# A nanobody against the helices of ribosomal protein L29

A histidine sits on a helix of the Bacillaceae 50S ribosomal protein L29, with arginines on either side and leucines and methionines nearby. This is the surface that the nanobody (VHH) faces. All structures here are computed, and the effect of each substitution is likewise inferred from prediction, not measured.

Target: MKHNLSLMEQNTLSRLRREEQSLQLQLDSLGRRLHFLRRIKQTYSDRHTHDHYQKKMGDVLREMQHLHRKLMMNRSKQEAISGAEPVKEEA

Starting nanobody: QVQLVESGGGLVQPGGRLRLSCAASGFTFGPYYMQWYRQSPGTERELVAAIFIRDGKTDYGDSVKGRFTISRDNAKTTVYLEMNSLKPEDTATYYCSAFRLFEEYWGRGTQVTVSS

Numbering runs sequentially along each chain, not by an antibody scheme. Substitutions are always in the binder, and the residues they contact are the target's. Each trial modifies the working design, the best so far, which changes only when a variant surpasses it.

## Side chains along the helices

The first trial is Q35H + F102S. Binder Gln35 hydrogen-bonds to target His35, while Phe102 in CDR3 lies against Leu61, Met64 and Gln65. The predicted verdict is weaker binding. The new histidine keeps the hydrogen bond, but serine reaches only Gln65, and some packing elsewhere lapses. Lost hydrophobic cover is a plausible cause.

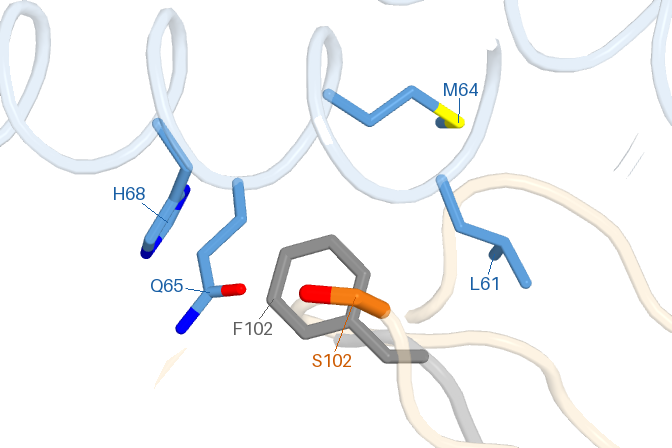
F102S near target Leu61, Met64, Gln65 and His68, with the old side chain gray, the new one orange and target residues blue. Each close-up shows one of several predicted models, with close polar atoms joined by dashes; the text counts only contacts that most of the models share.

F29N + F52Y alters CDR1's Phe29, which touches His68, Met72 and Arg75, and CDR2's Phe52, which touches Arg32 and His35. Grafting on this pair greatly loosens the predicted grip. No reliable pose emerges, and either added polar group could be responsible.

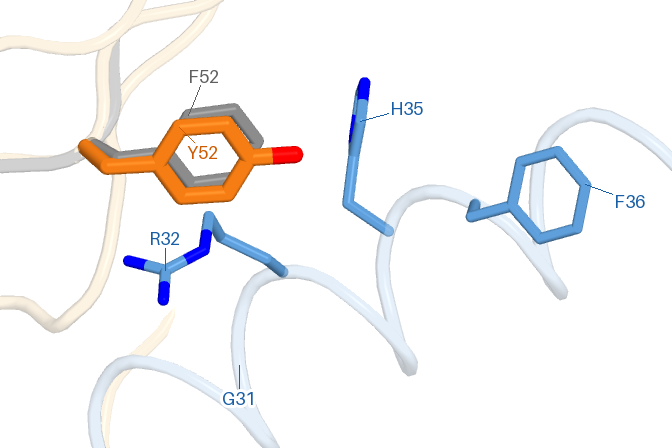
F52Y near target Gly31, Arg32, His35 and Phe36.

R54D replaces a CDR2 arginine that lies against Gln24 and forms a salt bridge with Asp28. This variant is expected to bind less tightly. Its placement is uncertain, but aspartate probably turns attraction to Asp28 into repulsion.

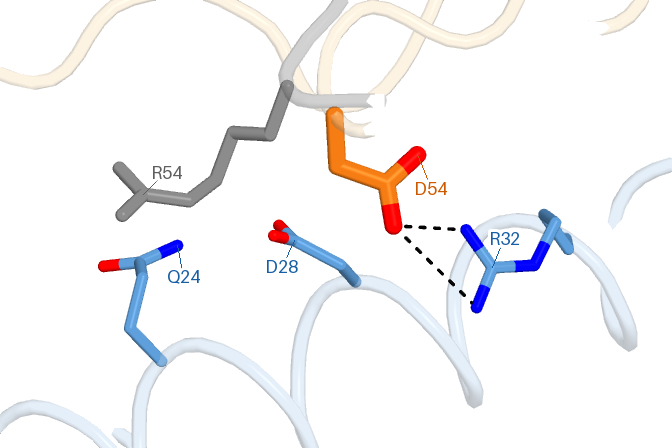
R54D near target Gln24, Asp28 and Arg32.

F102R changes only the ring covering Leu61, Met64 and Gln65. The computed verdict is a severe impairment, without a dependable pose. A charge likely suits this largely nonpolar patch poorly.

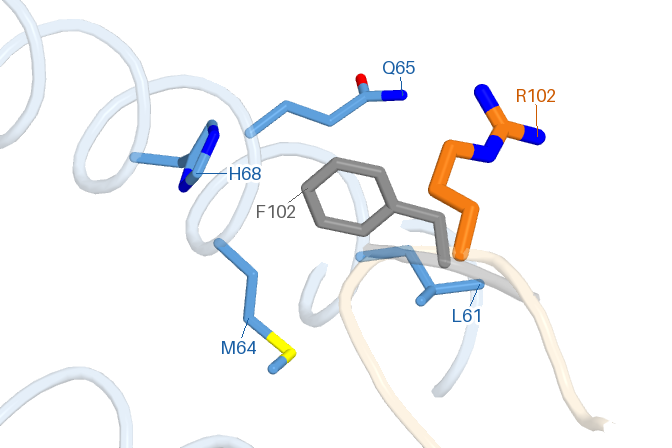
F102R, overlaid on the earlier pose, near target Leu61, Met64, Gln65 and His68.

## The center and its margins

Y33P replaces a CDR1 tyrosine that rests on Gly31 and His35 and hydrogen-bonds to Arg38. The modelled grip becomes far looser, and the pose is unresolved. Proline lacks both aromatic ring and hydroxyl, and may also distort the loop.

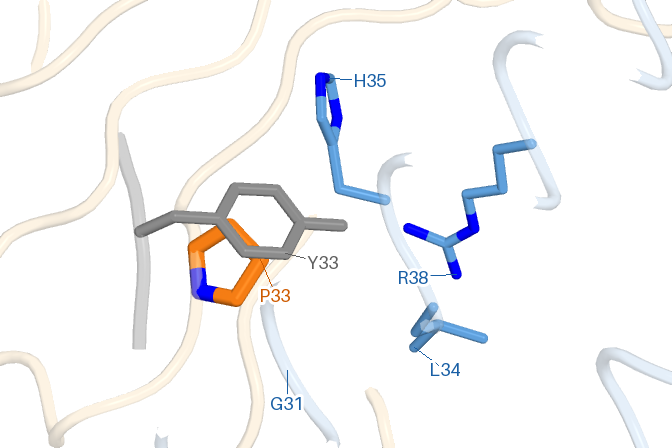
Y33P near target Gly31, Leu34, His35 and Arg38.

F99N changes the CDR3 ring nestled against Leu34, Leu61 and Met64. The variant is predicted to bind much less tightly and cannot be placed with confidence. A small polar amide is presumably a poor partner for this hydrophobic cluster.

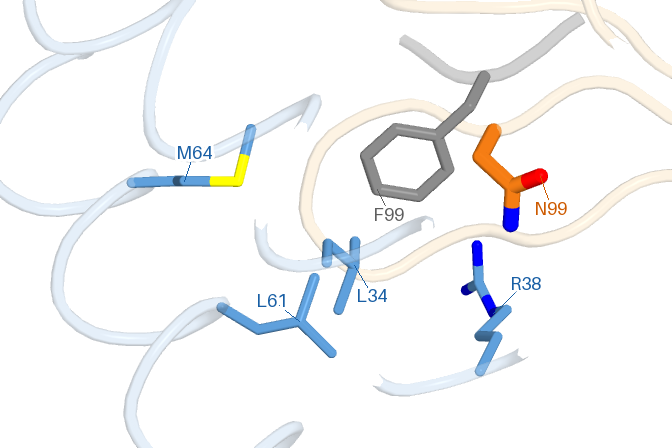
F99N near target Leu34, Arg38, Leu61 and Met64.

In F27M + K57A + R100V, binder Phe27 and Arg100 have no stable target contact, and Lys57 only grazes target Arg32. The predicted verdict is improvement, and all three substitutions enter the working design. Their own contacts are unchanged, although binder Phe102 shifts from Leu61 toward His68. Shedding positive charge near an arginine-rich surface may help, but the contacts do not explain the gain.

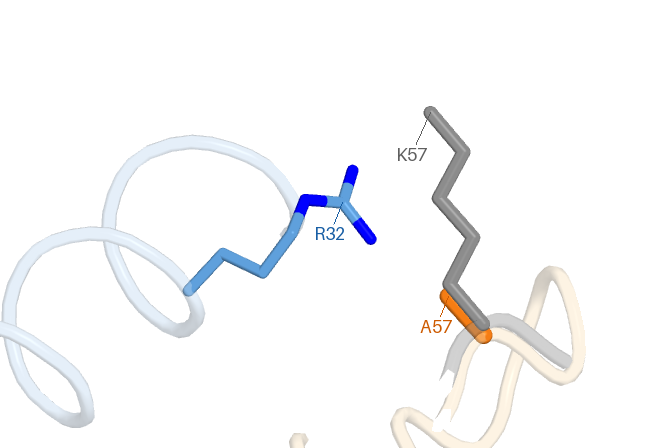
K57A near target Arg32.

D59Y removes a CDR2 aspartate that hydrogen-bonds to His35, touches Phe36 and forms a salt bridge with Arg39. The predicted grip loosens sharply, leaving no trustworthy pose. A bulky, neutral ring probably cannot replace that charge pairing.

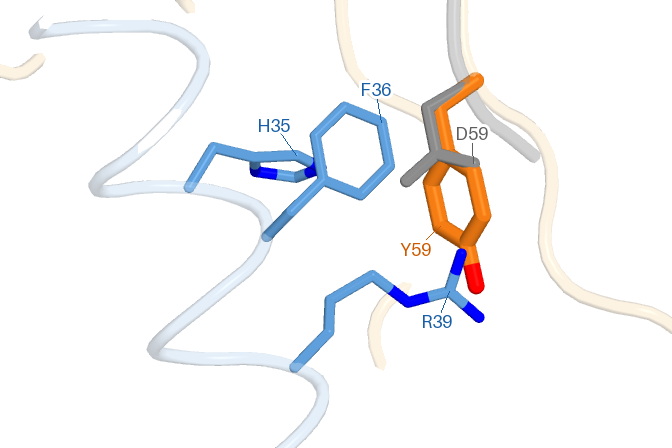
D59Y, overlaid on the earlier pose, near target His35, Phe36 and Arg39.

## CDR1 and its neighbors

F29S + Y32D alters Phe29, beside His68, Met72 and Arg75, and Tyr32, which lies on Leu27 and Met64. This variant is expected to bind far less tightly. Serine holds no lasting contact, aspartate merely brushes Met64, and binder Leu101 leaves His68. Lost packing and an acid near target Asp28 may both contribute.

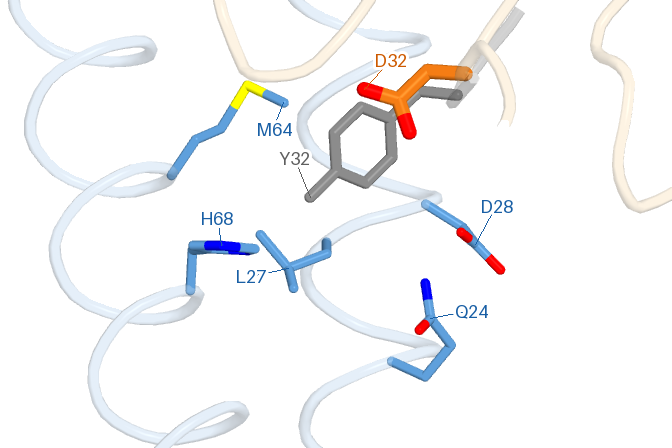
Y32D near target Gln24, Leu27, Asp28, Met64 and His68.

Y32G + A57R removes the same tyrosine from Leu27 and Met64 and replaces an alanine that skims target Arg32. The computed verdict is a large impairment, with no settled pose. Glycine may leave a gap, and the added arginine may repel the target's.

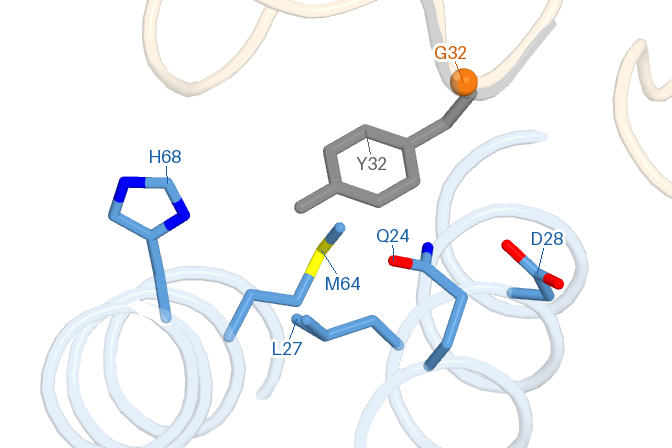
Y32G, overlaid on the earlier pose, near target Gln24, Leu27, Asp28, Met64 and His68.

G30I adds a side chain to a CDR1 position with no regular target contact. It tightens the predicted grip and is carried forward. Isoleucine lies against Glu89 in the target's tail, perhaps adding buried surface or steadying CDR1.

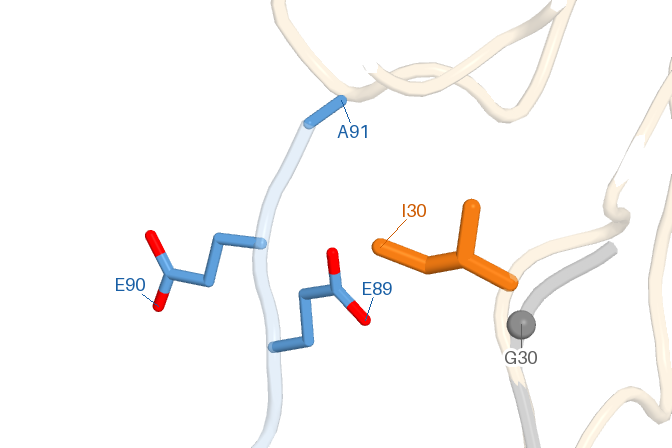
G30I near target Glu89, Glu90 and Ala91.

Y32F + R54K changes the tyrosine on Leu27 and Met64 and the arginine beside Gln24, now salt-bridged to both Asp28 and Glu89. The variant is predicted to bind much less tightly. Phenylalanine keeps the packing and adds Ala91, whereas lysine makes only glancing contacts and no salt bridge. Positive charge alone seems insufficient at binder position 54, though the substitutions are not separated.

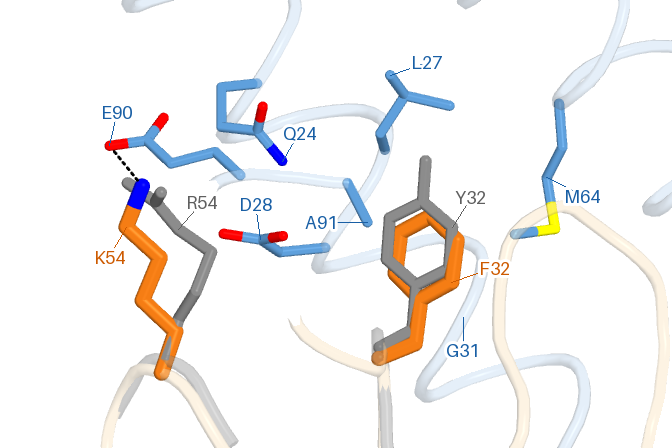
Y32F + R54K near target Gln24, Leu27, Asp28, Met64 and Ala91.

Y32M + F52Q + F102Y alters a ring in each CDR: Tyr32 on Leu27 and Met64, Phe52 on Arg32, His35 and Phe36, and Phe102 on Leu61, Met64, Gln65 and His68. The predicted verdict is far weaker binding. With no credible pose, the loss cannot be traced to one substitution.

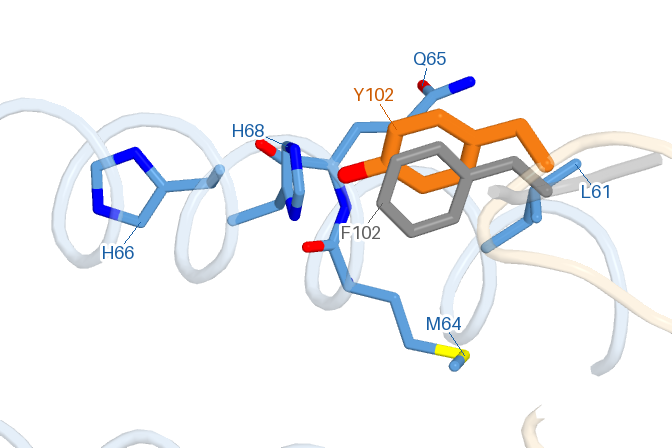
F102Y, overlaid on the earlier pose, near target Leu61, Met64, Gln65 and His68.

Y32R + F102L again changes the tyrosine on Leu27 and the phenylalanine along Met64, Gln65 and His68. The modelled grip strengthens, and this becomes the working design. Binder Arg32 gives up Met64 but keeps Leu27, hydrogen-bonds to Gln24 and forms a salt bridge with Asp28. Leucine retains the ring's contacts except Leu61. The new polar bonds plausibly drive the gain, although arginine is never tested alone.

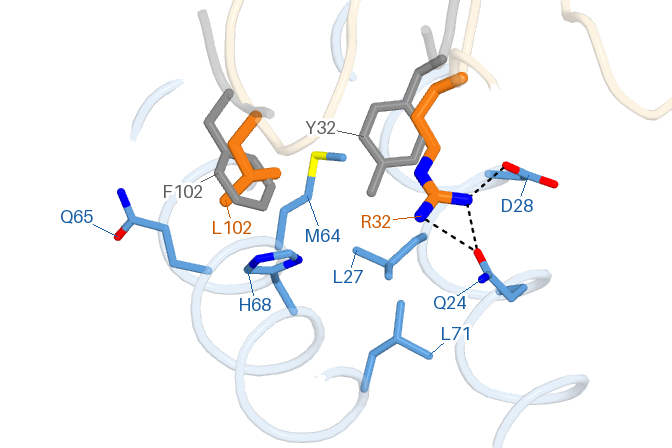
Y32R + F102L near target Gln24, Leu27, Asp28, Met64, Gln65 and His68.

## CDR3 and the flanking loops

L102F + E104L restores the ring in place of the leucine on Met64, Gln65 and His68, and replaces a CDR3 glutamate with no persistent contact. The variant is expected to bind more tightly, and both substitutions are kept. Phe102 touches the same residues, while Leu104 settles against Arg38. Binder Tyr33 and Phe29 regain packing on His35 and His68 respectively, though binder Gln35 loses its hydrogen bond. Broader nonpolar contact may explain the gain.

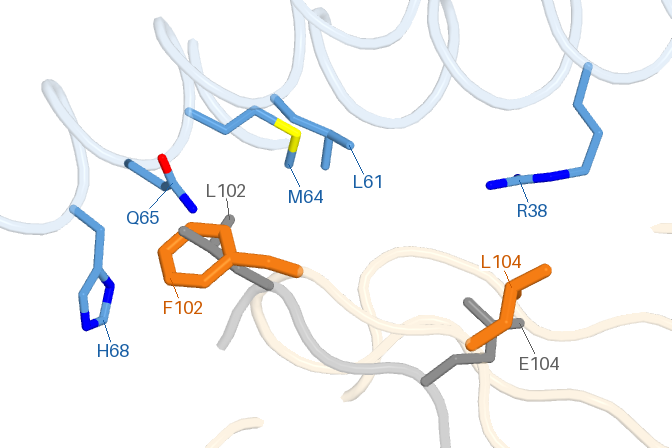
L102F + E104L near target Arg38, Leu61, Met64, Gln65 and His68.

F52I + R54H + F99L changes the ring on target Arg32, His35 and Phe36, the arginine paired with Asp28 and Glu89, and the ring on Leu34 and Met64. The computed verdict is a heavy impairment, and the pose is uncertain. Smaller side chains and lost charge could each contribute.

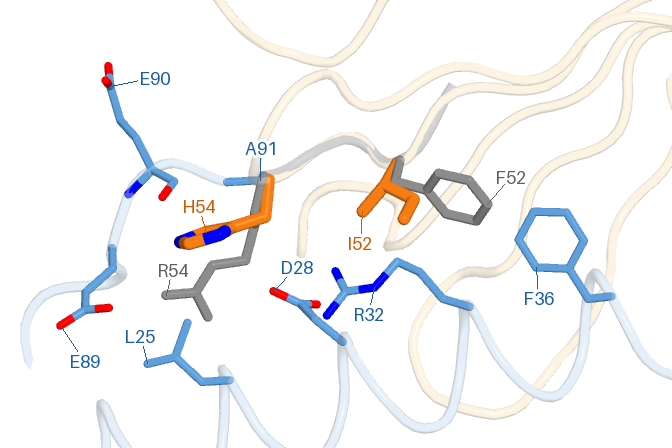
F52I + R54H, overlaid on the earlier pose, near target Asp28, Arg32, Phe36 and Glu89.

R54K + D59V replaces CDR2's salt-bridge partners for Asp28 and Glu89 on one side and Arg39 on the other. The predicted grip is far looser, with no convincing pose. Valine cannot pair with Arg39, and lysine may again fail to stand in for arginine.

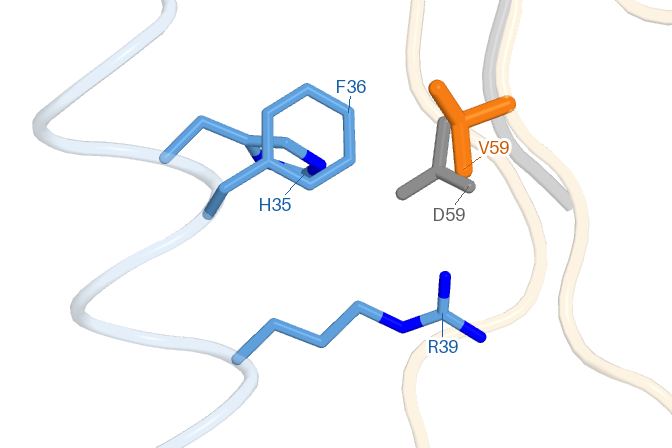
D59V, overlaid on the earlier pose, near target His35, Phe36 and Arg39.

F29L + Y33W alters Phe29, on His68 and Met72, and Tyr33, on Gly31, His35 and Arg38. This variant is predicted to bind less tightly. Leucine trades its partners for Ala91, and tryptophan gains Leu34 but forfeits the Arg38 hydrogen bond. Binder Arg32 also loses its bond to Gln24, suggesting a shifted CDR1.

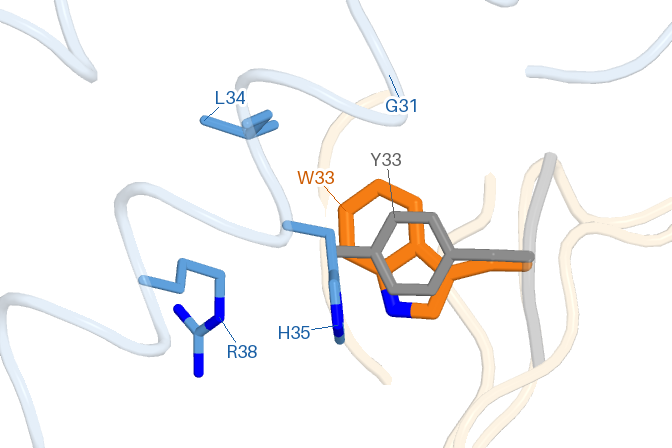
Y33W near target Gly31, Leu34, His35 and Arg38.

## The whole interface

The best design carries F27M + G30I + Y32R + K57A + R100V + E104L. Its interface is confidently modelled, and it is predicted to bind far better than the starting nanobody.

Final nanobody: QVQLVESGGGLVQPGGRLRLSCAASGMTFIPRYMQWYRQSPGTERELVAAIFIRDGATDYGDSVKGRFTISRDNAKTTVYLEMNSLKPEDTATYYCSAFVLFELYWGRGTQVTVSS

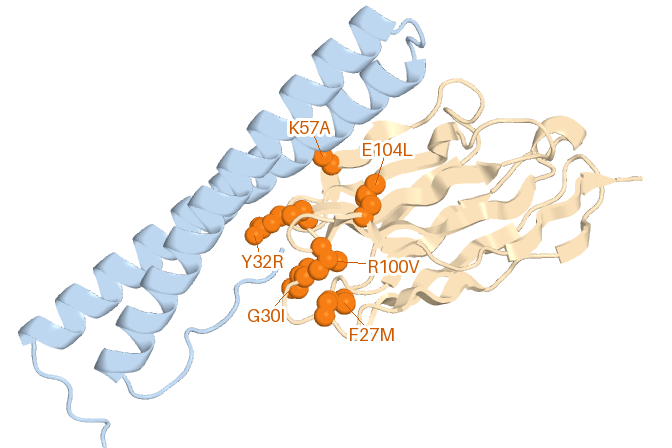
The final complex, with the target pale blue, the binder pale orange and side chains that differ from the start as orange spheres.

The predictions favor matched charges along the helix bearing target His35: binder arginines at 32 and 54 facing Asp28, and aspartates at 55 and 59 facing target Arg32 and Arg39. Binder Tyr33 and Phe52 flank the histidine, with the tyrosine also bonding to Arg38.

Around target Leu34, Met64, His68 and Met72, they favor hydrophobic side chains: phenylalanine at binder positions 29 and 99, and phenylalanine or leucine at 102. Isoleucine at 30 helps at the rim, and leucine at 104 may too.

They disfavor polar or charged replacements at 99 and 102, proline at 33, and loss of the aspartate at 59 or the arginine at 54, where even lysine appears only in poorer variants.